User: How can a nanobody cover a patch of aromatic and aliphatic side chains while also satisfying the glutamates beside it? The target is a plasmid maintenance system antidote protein.

Target: MSTSPTTTPDWERSRTSNREPDRSRGNEAERRPGEYLSTPGEILKEEFLEPLHISNYRLAKAIGVSETAVGEIVNGKRRISVAMAHRLGRALGTTPEFWMNLQRDWDVFTFDAATIGDITPLVNP

Starting nanobody: QLQLVESGGGLVQAGGSMRLSCAASRNIDKNIVGWHRQAPGKQRELVAKIINDEIVYADSVKGRFTISRDNTKNTVYLQMNSLKVEDTAVYYCAALNYETARRYWGQGTQVTVSS

Backbone model:
Amino acid sequence: MSTSPTTTPDWERSRTSNREPDRSRGNEAERRPGEYLSTPGEILKEEFLEPLHISNYRLAKAIGVSETAVGEIVNGKRRISVAMAHRLGRALGTTPEFWMNLQRDWDVFTFDAATIGDITPLVNP
Amino acid sequence: QLQLVESGGGLVQAGGSMRLSCAASRNIDKNIVGWHRQAPGKQRELVAKIINDEIVYADSVKGRFTISRDNTKNTVYLQMNSLKVEDTAVYYCAALNYETARRYWGQGTQVTVSS
Repeated sequence: MSTSPTTTPDWERSRTSNREPDRSRGNEAERRPGEYLSTPGEILKEEFLEPLHISNYRLAKAIGVSETAVGEIVNGKRRISVAMAHRLGRALGTTPEFWMNLQRDWDVFTFDAATIGDITPLVNP
Repeated sequence: QLQLVESGGGLVQAGGSMRLSCAASRNIDKNIVGWHRQAPGKQRELVAKIINDEIVYADSVKGRFTISRDNTKNTVYLQMNSLKVEDTAVYYCAALNYETARRYWGQGTQVTVSS
């Protein structure tokens, strides 16, 4: 039942937007109205660790970091740094940019712009 | 940009075989590719995935289904043997670009297994 549409997160979405009913769990390549945006940790867990049967401990040992760091990333409590993106890319066969793009999209999508207040533009568009 | 088009679905008797194809509109070398399926009233589930050189199958299809890819034809295949009524679903091809993190889905192809 899921629709196929563009997946790239747009900036129309607040962090609290509701999910569309019963869309299958699959990470989306295109953004669509109502699309759920996944944390980088959800992508790590669902696209890599679970299918490959890699524990947080095993990943941590392979990439030379603490199991706590891996767990916090998986649970969305810790951002993926550039260094971590390189480590994950080496271990899992992605580029570092893969992880940085996920983190950037998540950070931009979830930032509450209302907290900034009014800013008068210095340059008219 | 990347379009995926599934083909090969249809009606088949239980115990039979079927091969699905997924044609990509451009090179898919930098993509994790796979097949998912969704039965009526159920959530979409992973069937098979190729992550670099590793192949992963759902427990329910191990030993019966085989995923493969042919990068020269930009095509992903799913060979389905010993089909069961429980395999009835719409089958979707998926790709996840491991440089950009963009995910792409095909429109799906119906597979119906009759007893």

Expert: It needs both nonpolar packing and charge pairing. Initially, binder Ile32, Ile51 and Leu96 meet a patch that includes target Phe48 and Phe98, while binder Lys49 and Arg103 pair with target Glu47. All structures and outcomes here come from computation, not experiment. Numbering is sequential along each chain, not by an antibody scheme. Each design mutates the template, the best nanobody so far.

User: Would Thr100→Asn + Arg103→Gly be preferred over the template?

Expert: No, the template is predicted to bind better. Thr100 only grazes target Asn101, whereas Arg103 forms a salt bridge with target Glu47. Losing that bridge is the likelier cause, though the design has no reliable pose.

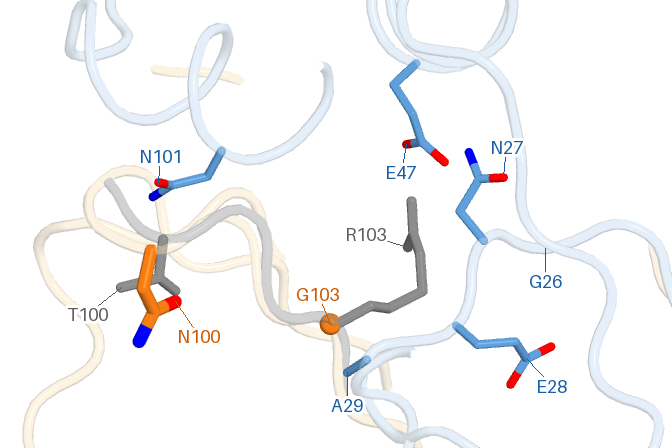
Thr100→Asn + Arg103→Gly on the template's pose, with old side chains gray, new ones orange and target residues, including Glu47 and Asn101, blue. Throughout, dashed lines are the polar contacts of just the one model drawn; some don't hold up in repeat predictions, and the text doesn't count them.

User: Is Leu96→Thr + Arg102→Ser beneficial, detrimental or neutral?

Expert: Strongly detrimental, as modelled. Leu96 rests against target Glu47 and Phe98, while Arg102 just brushes target Ala29. The new contacts are uncertain, but smaller, more polar threonine may fill leucine's space poorly.

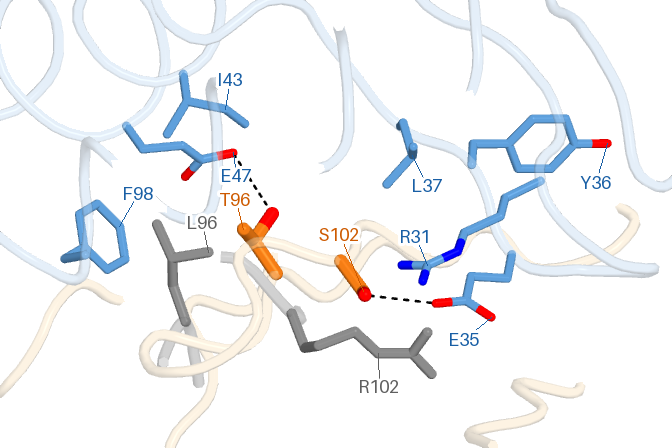
Leu96→Thr + Arg102→Ser with target Ile43, Glu47 and Phe98.

User: Evaluate Ile51→Asn + Leu96→Lys: better, worse or equivalent?

Expert: A far worse predicted binder. Ile51 covers target Phe48, Pro51 and Leu52, and Leu96 reaches target Phe98. No dependable pose emerges; an amide and a charge probably suit these greasy surfaces badly.

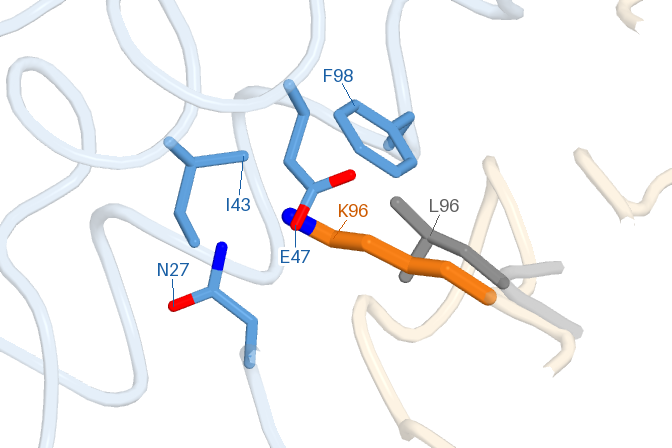
Leu96→Lys on the template's pose, with target Ile43, Glu47 and Phe98.

User: If built, would Lys49→Tyr + Ala101→Met beat the template?

Expert: Probably not; it is expected to fall far short. Tyrosine cannot keep Lys49's salt bridge to target Glu47, and methionine may crowd target Phe98 and Leu102, where alanine fits. The design cannot be placed confidently, and either mutation could be responsible.

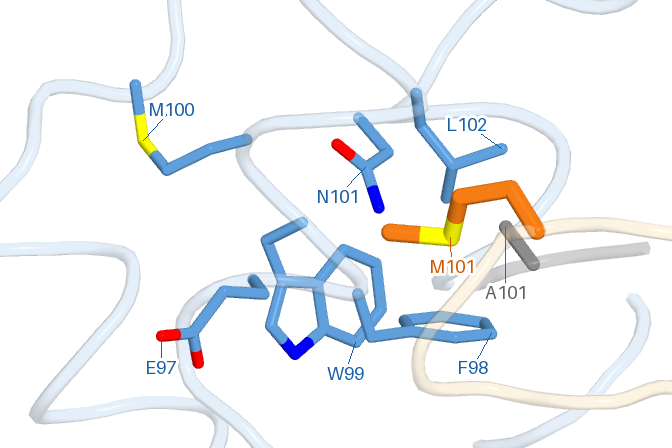
Ala101→Met on the template's pose, with target Phe98 and Leu102.

User: Would Ile51→His + Arg103→Gly engage the target better?

Expert: No, the predictions favor the template by far. Although the pose is unresolved, glycine again forfeits the bridge to target Glu47. The drop exceeds that of the earlier Gly103 design, suggesting that polar histidine fits poorly against target Phe48, Pro51 and Leu52.

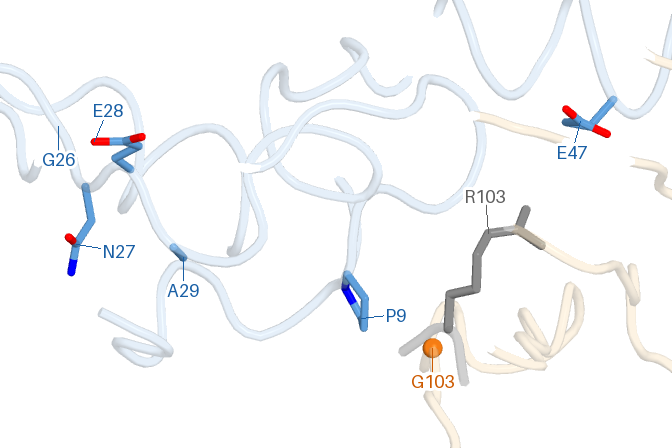
Arg103→Gly with target Glu28 and Glu47.

User: Which label fits Glu54→Met + Arg102→Thr?

Expert: Detrimental, by prediction. Met54 lies against target Leu52 as glutamate does, and Thr102 loses the faint touch on target Ala29. The pose shifts, giving binder Asn52 packing and a hydrogen bond to the backbone of target Gly93. These contacts do not explain the decline.

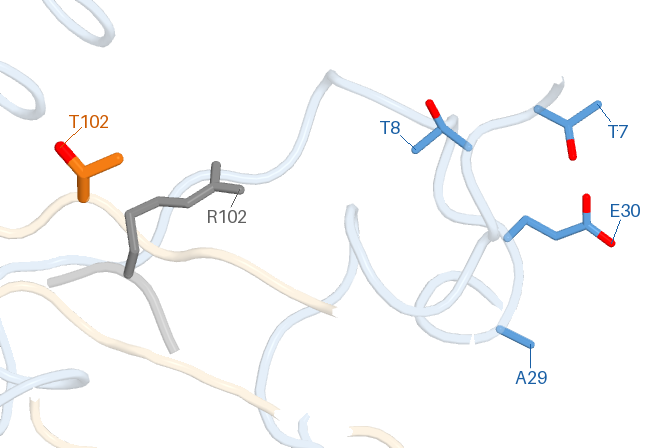
Arg102→Thr with target Ala29 and Glu30.

User: How does Glu99→Asp + Thr100→Ser rate?

Expert: As a worse predicted binder. Glu99's packing against target Thr95 and backbone bond to target Phe98 give way to a backbone hydrogen bond with target Asn101, which position 100 still skims. Binder Tyr98 loses its backbone bond to target Thr95. The shorter aspartate may displace CDR3, outweighing new packing of binder Arg103 against target Glu47.

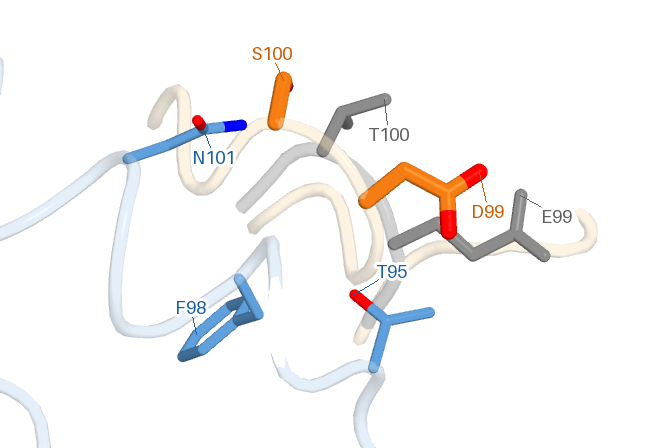
Glu99→Asp + Thr100→Ser with target Thr95, Phe98 and Asn101.

User: Would a nanobody made with Glu54→Val + Asn97→Trp outdo the template?

Expert: Probably not; its computed binding falls short. Glu54 leans on target Leu52, and Asn97 hardly reaches target Phe98. Tryptophan may be too bulky there, but without a trustworthy pose the cause stays open.

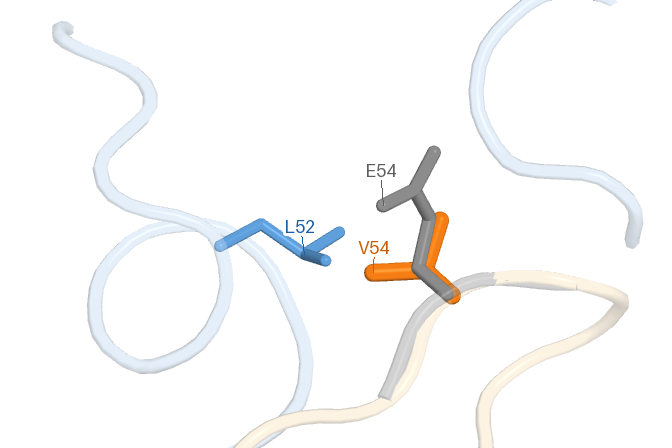
Glu54→Val on the template's pose, with target Leu52.

User: Is Lys49→Thr + Glu99→Asn preferable to the template?

Expert: No, the template is expected to bind much better. Threonine cannot form Lys49's salt bridge to target Glu47, and no clear pose shows whether Glu99's contacts with target Thr95 and Phe98 survive. Both designs lacking Lys49 fare badly, suggesting its charge matters.

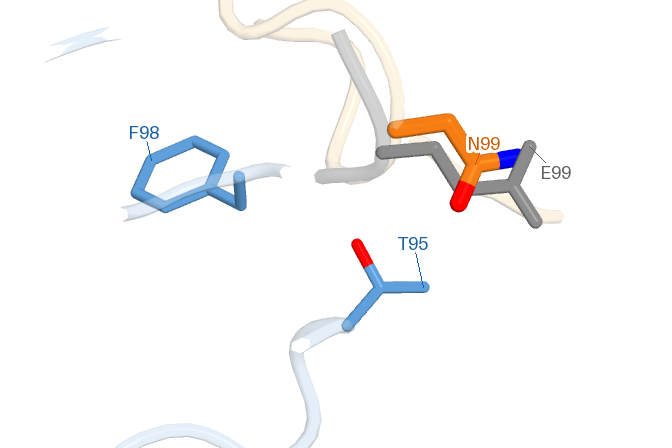
Glu99→Asn on the template's pose, with target Thr95 and Phe98.

User: Choose a label for Ile32→Thr + Leu96→Glu.

Expert: Severely detrimental in the predictions. Ile32 contacts target Phe48, and Leu96 lies against target Glu47 and Phe98. The new arrangement is uncertain, but Glu96 would plausibly bury a negative charge beside another.

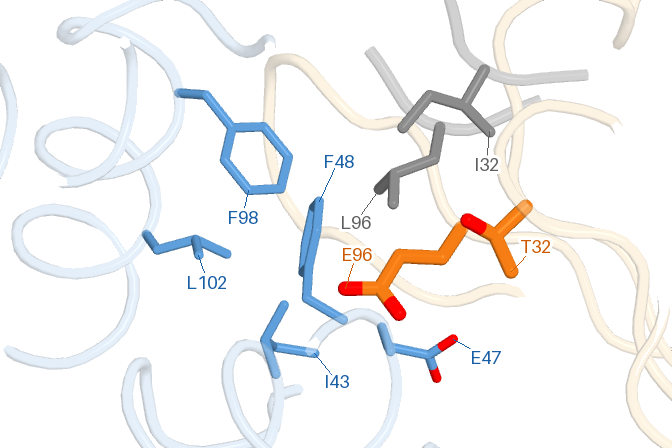
Ile32→Thr + Leu96→Glu with target Glu47, Phe48 and Phe98.

User: Is Tyr98→Phe + Glu99→Asp better, worse or equivalent?

Expert: Worse, as computed. The binder's new phenylalanine keeps target Thr94 and adds target Phe98, but lacks the backbone bond to target Thr95. Asp99 again trades glutamate's contacts for target Asn101. In the shifted pose, binder Lys49 gains packing with target Pro51, and binder Arg103 with target Glu47. The recurring loop change casts suspicion on aspartate.

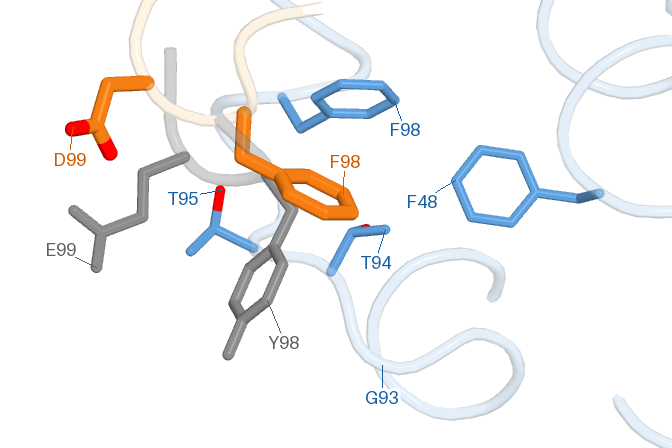
Tyr98→Phe + Glu99→Asp with target Thr94, Thr95 and Phe98.

User: Assuming Val56→Leu + Arg102→Ile were built, would it win?

Expert: Probably not; weaker binding is predicted. Val56 sits against target Pro51, while Arg102 has only marginal contact with target Ala29. Extra bulk or lost charge could matter, but there is no settled pose to tell.

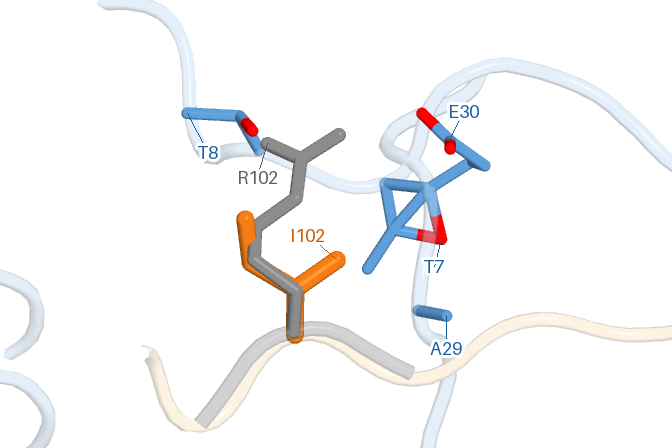
Arg102→Ile on the template's pose, with target Ala29 and Glu30.

User: Would the target prefer Val56→Asp + Ala101→Val?

Expert: No, modelled binding is far better for the template. Aspartate would put a charge against target Pro51, and branched valine may crowd target Phe98 and Leu102. Both are inferences from the old contacts, since the new ones are undetermined.

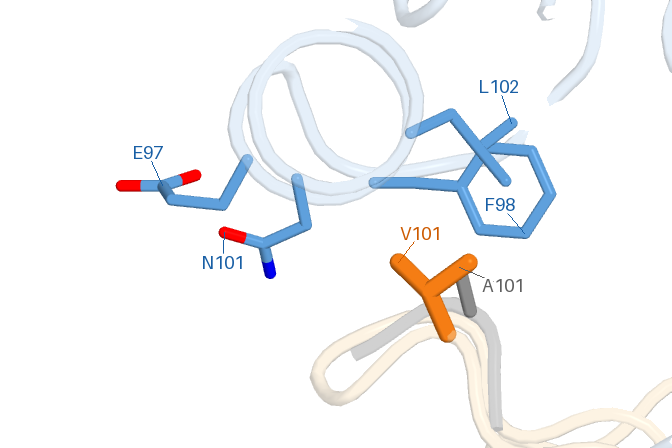
Ala101→Val on the template's pose, with target Phe98 and Leu102.

User: Beneficial, detrimental or neutral: Ile32→Asn + Arg103→Lys?

Expert: Beneficial by prediction, so this becomes the template. In CDR1, Asn32 exchanges packing against target Phe48 for hydrogen bonds to target Glu47's side chain and backbone. Lys103 keeps the bridge to that glutamate and adds a backbone bond with target Tyr36.

As the pose shifts, binder Leu96 gains target Ile43 and Phe48, and binder Tyr98 also reaches Phe48. Binder Tyr98 and Glu99 lose their backbone bonds, and Glu99 leaves target Thr95. Broader nonpolar coverage may repay those losses, though neither mutation can be credited alone.

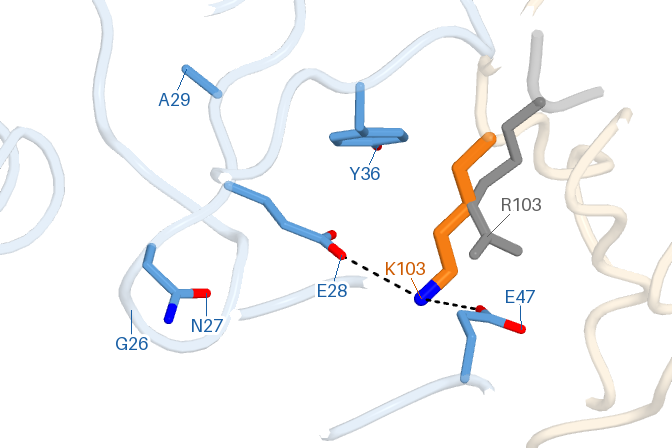
Arg103→Lys with target Tyr36 and Glu47.

User: Evaluate Leu96→Tyr + Arg102→Lys against this template.

Expert: A much worse predicted binder. Leu96 now nestles among target Ile43, Glu47, Phe48 and Phe98, where tyrosine may not fit. Arg102, though near target Arg32's like charge, bridges target Glu35 and Asp105, which lysine might not manage. No firm pose separates these possibilities.

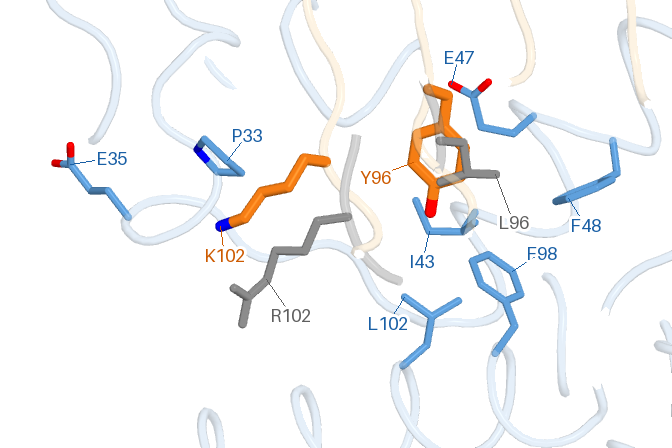
Leu96→Tyr + Arg102→Lys with target Glu35, Ile43, Phe48 and Phe98.

User: If built, would Lys30→Leu + Lys103→Arg beat the template?

Expert: Most likely, yes; it is predicted to bind better and becomes the template. Position 30 has no lasting target contact before or after. Arg103 gives up target Tyr36 but hydrogen-bonds to target Ser38 and bridges both Glu46 and Glu47, plausibly through its broad guanidinium group. It and binder Lys49 also press against target Glu47. Binder Asn32 loses its hydrogen bonds to that residue, and binder Arg102 its bridge to target Glu35. An indirect contribution from Leu30 remains possible.

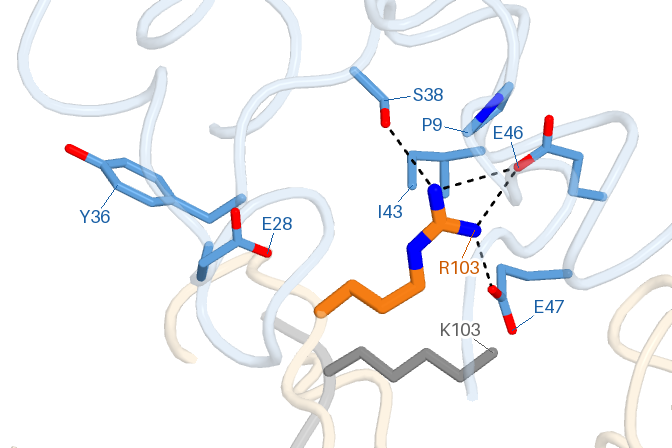
Lys103→Arg with target Ser38, Glu46 and Glu47.

User: Which design is best overall?

Expert: The current template: QLQLVESGGGLVQAGGSMRLSCAASRNIDLNNVGWHRQAPGKQRELVAKIINDEIVYADSVKGRFTISRDNTKNTVYLQMNSLKVEDTAVYYCAALNYETARRYWGQGTQVTVSS

It is predicted to bind far better than the start, with a confidently modelled interface. Because position 103 returns to arginine, the net change is Lys30→Leu + Ile32→Asn. Neither residue is among the final contacts, so they may act by changing how the nanobody sits.

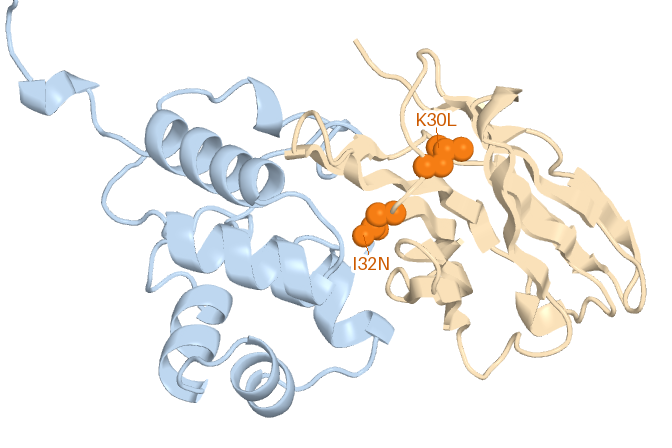
The final complex, with the target pale blue, the binder pale orange and Lys30→Leu + Ile32→Asn as orange spheres.

User: What does this target want from a binder?

Expert: The predictions favor a nonpolar core bordered by positive charge. In CDR3, Leu96, aromatic Tyr98 and small Ala101 together cover target Ile43, Phe48, Phe98 and Leu102. In CDR2, aliphatic Ile51 and Val56 cover the patch around target Pro51, Glu54 meets target Leu52, and Asn52 hydrogen-bonds to target Leu92's backbone. Framework Leu46 and Trp105 meet target Pro51 and Pro33, respectively. Binder Lys49 and Arg103 pair with target Glu47, and the arginine also reaches target Glu46.

Since mutations come in pairs, single-position lessons are tentative. The predictions favor keeping Leu30 with Asn32 in the binder, and avoiding polar, charged or bulky replacements at 96, polar residues at 51, larger ones at 101, aspartate at 56 or 99, and loss of positive charge at 49 or 103.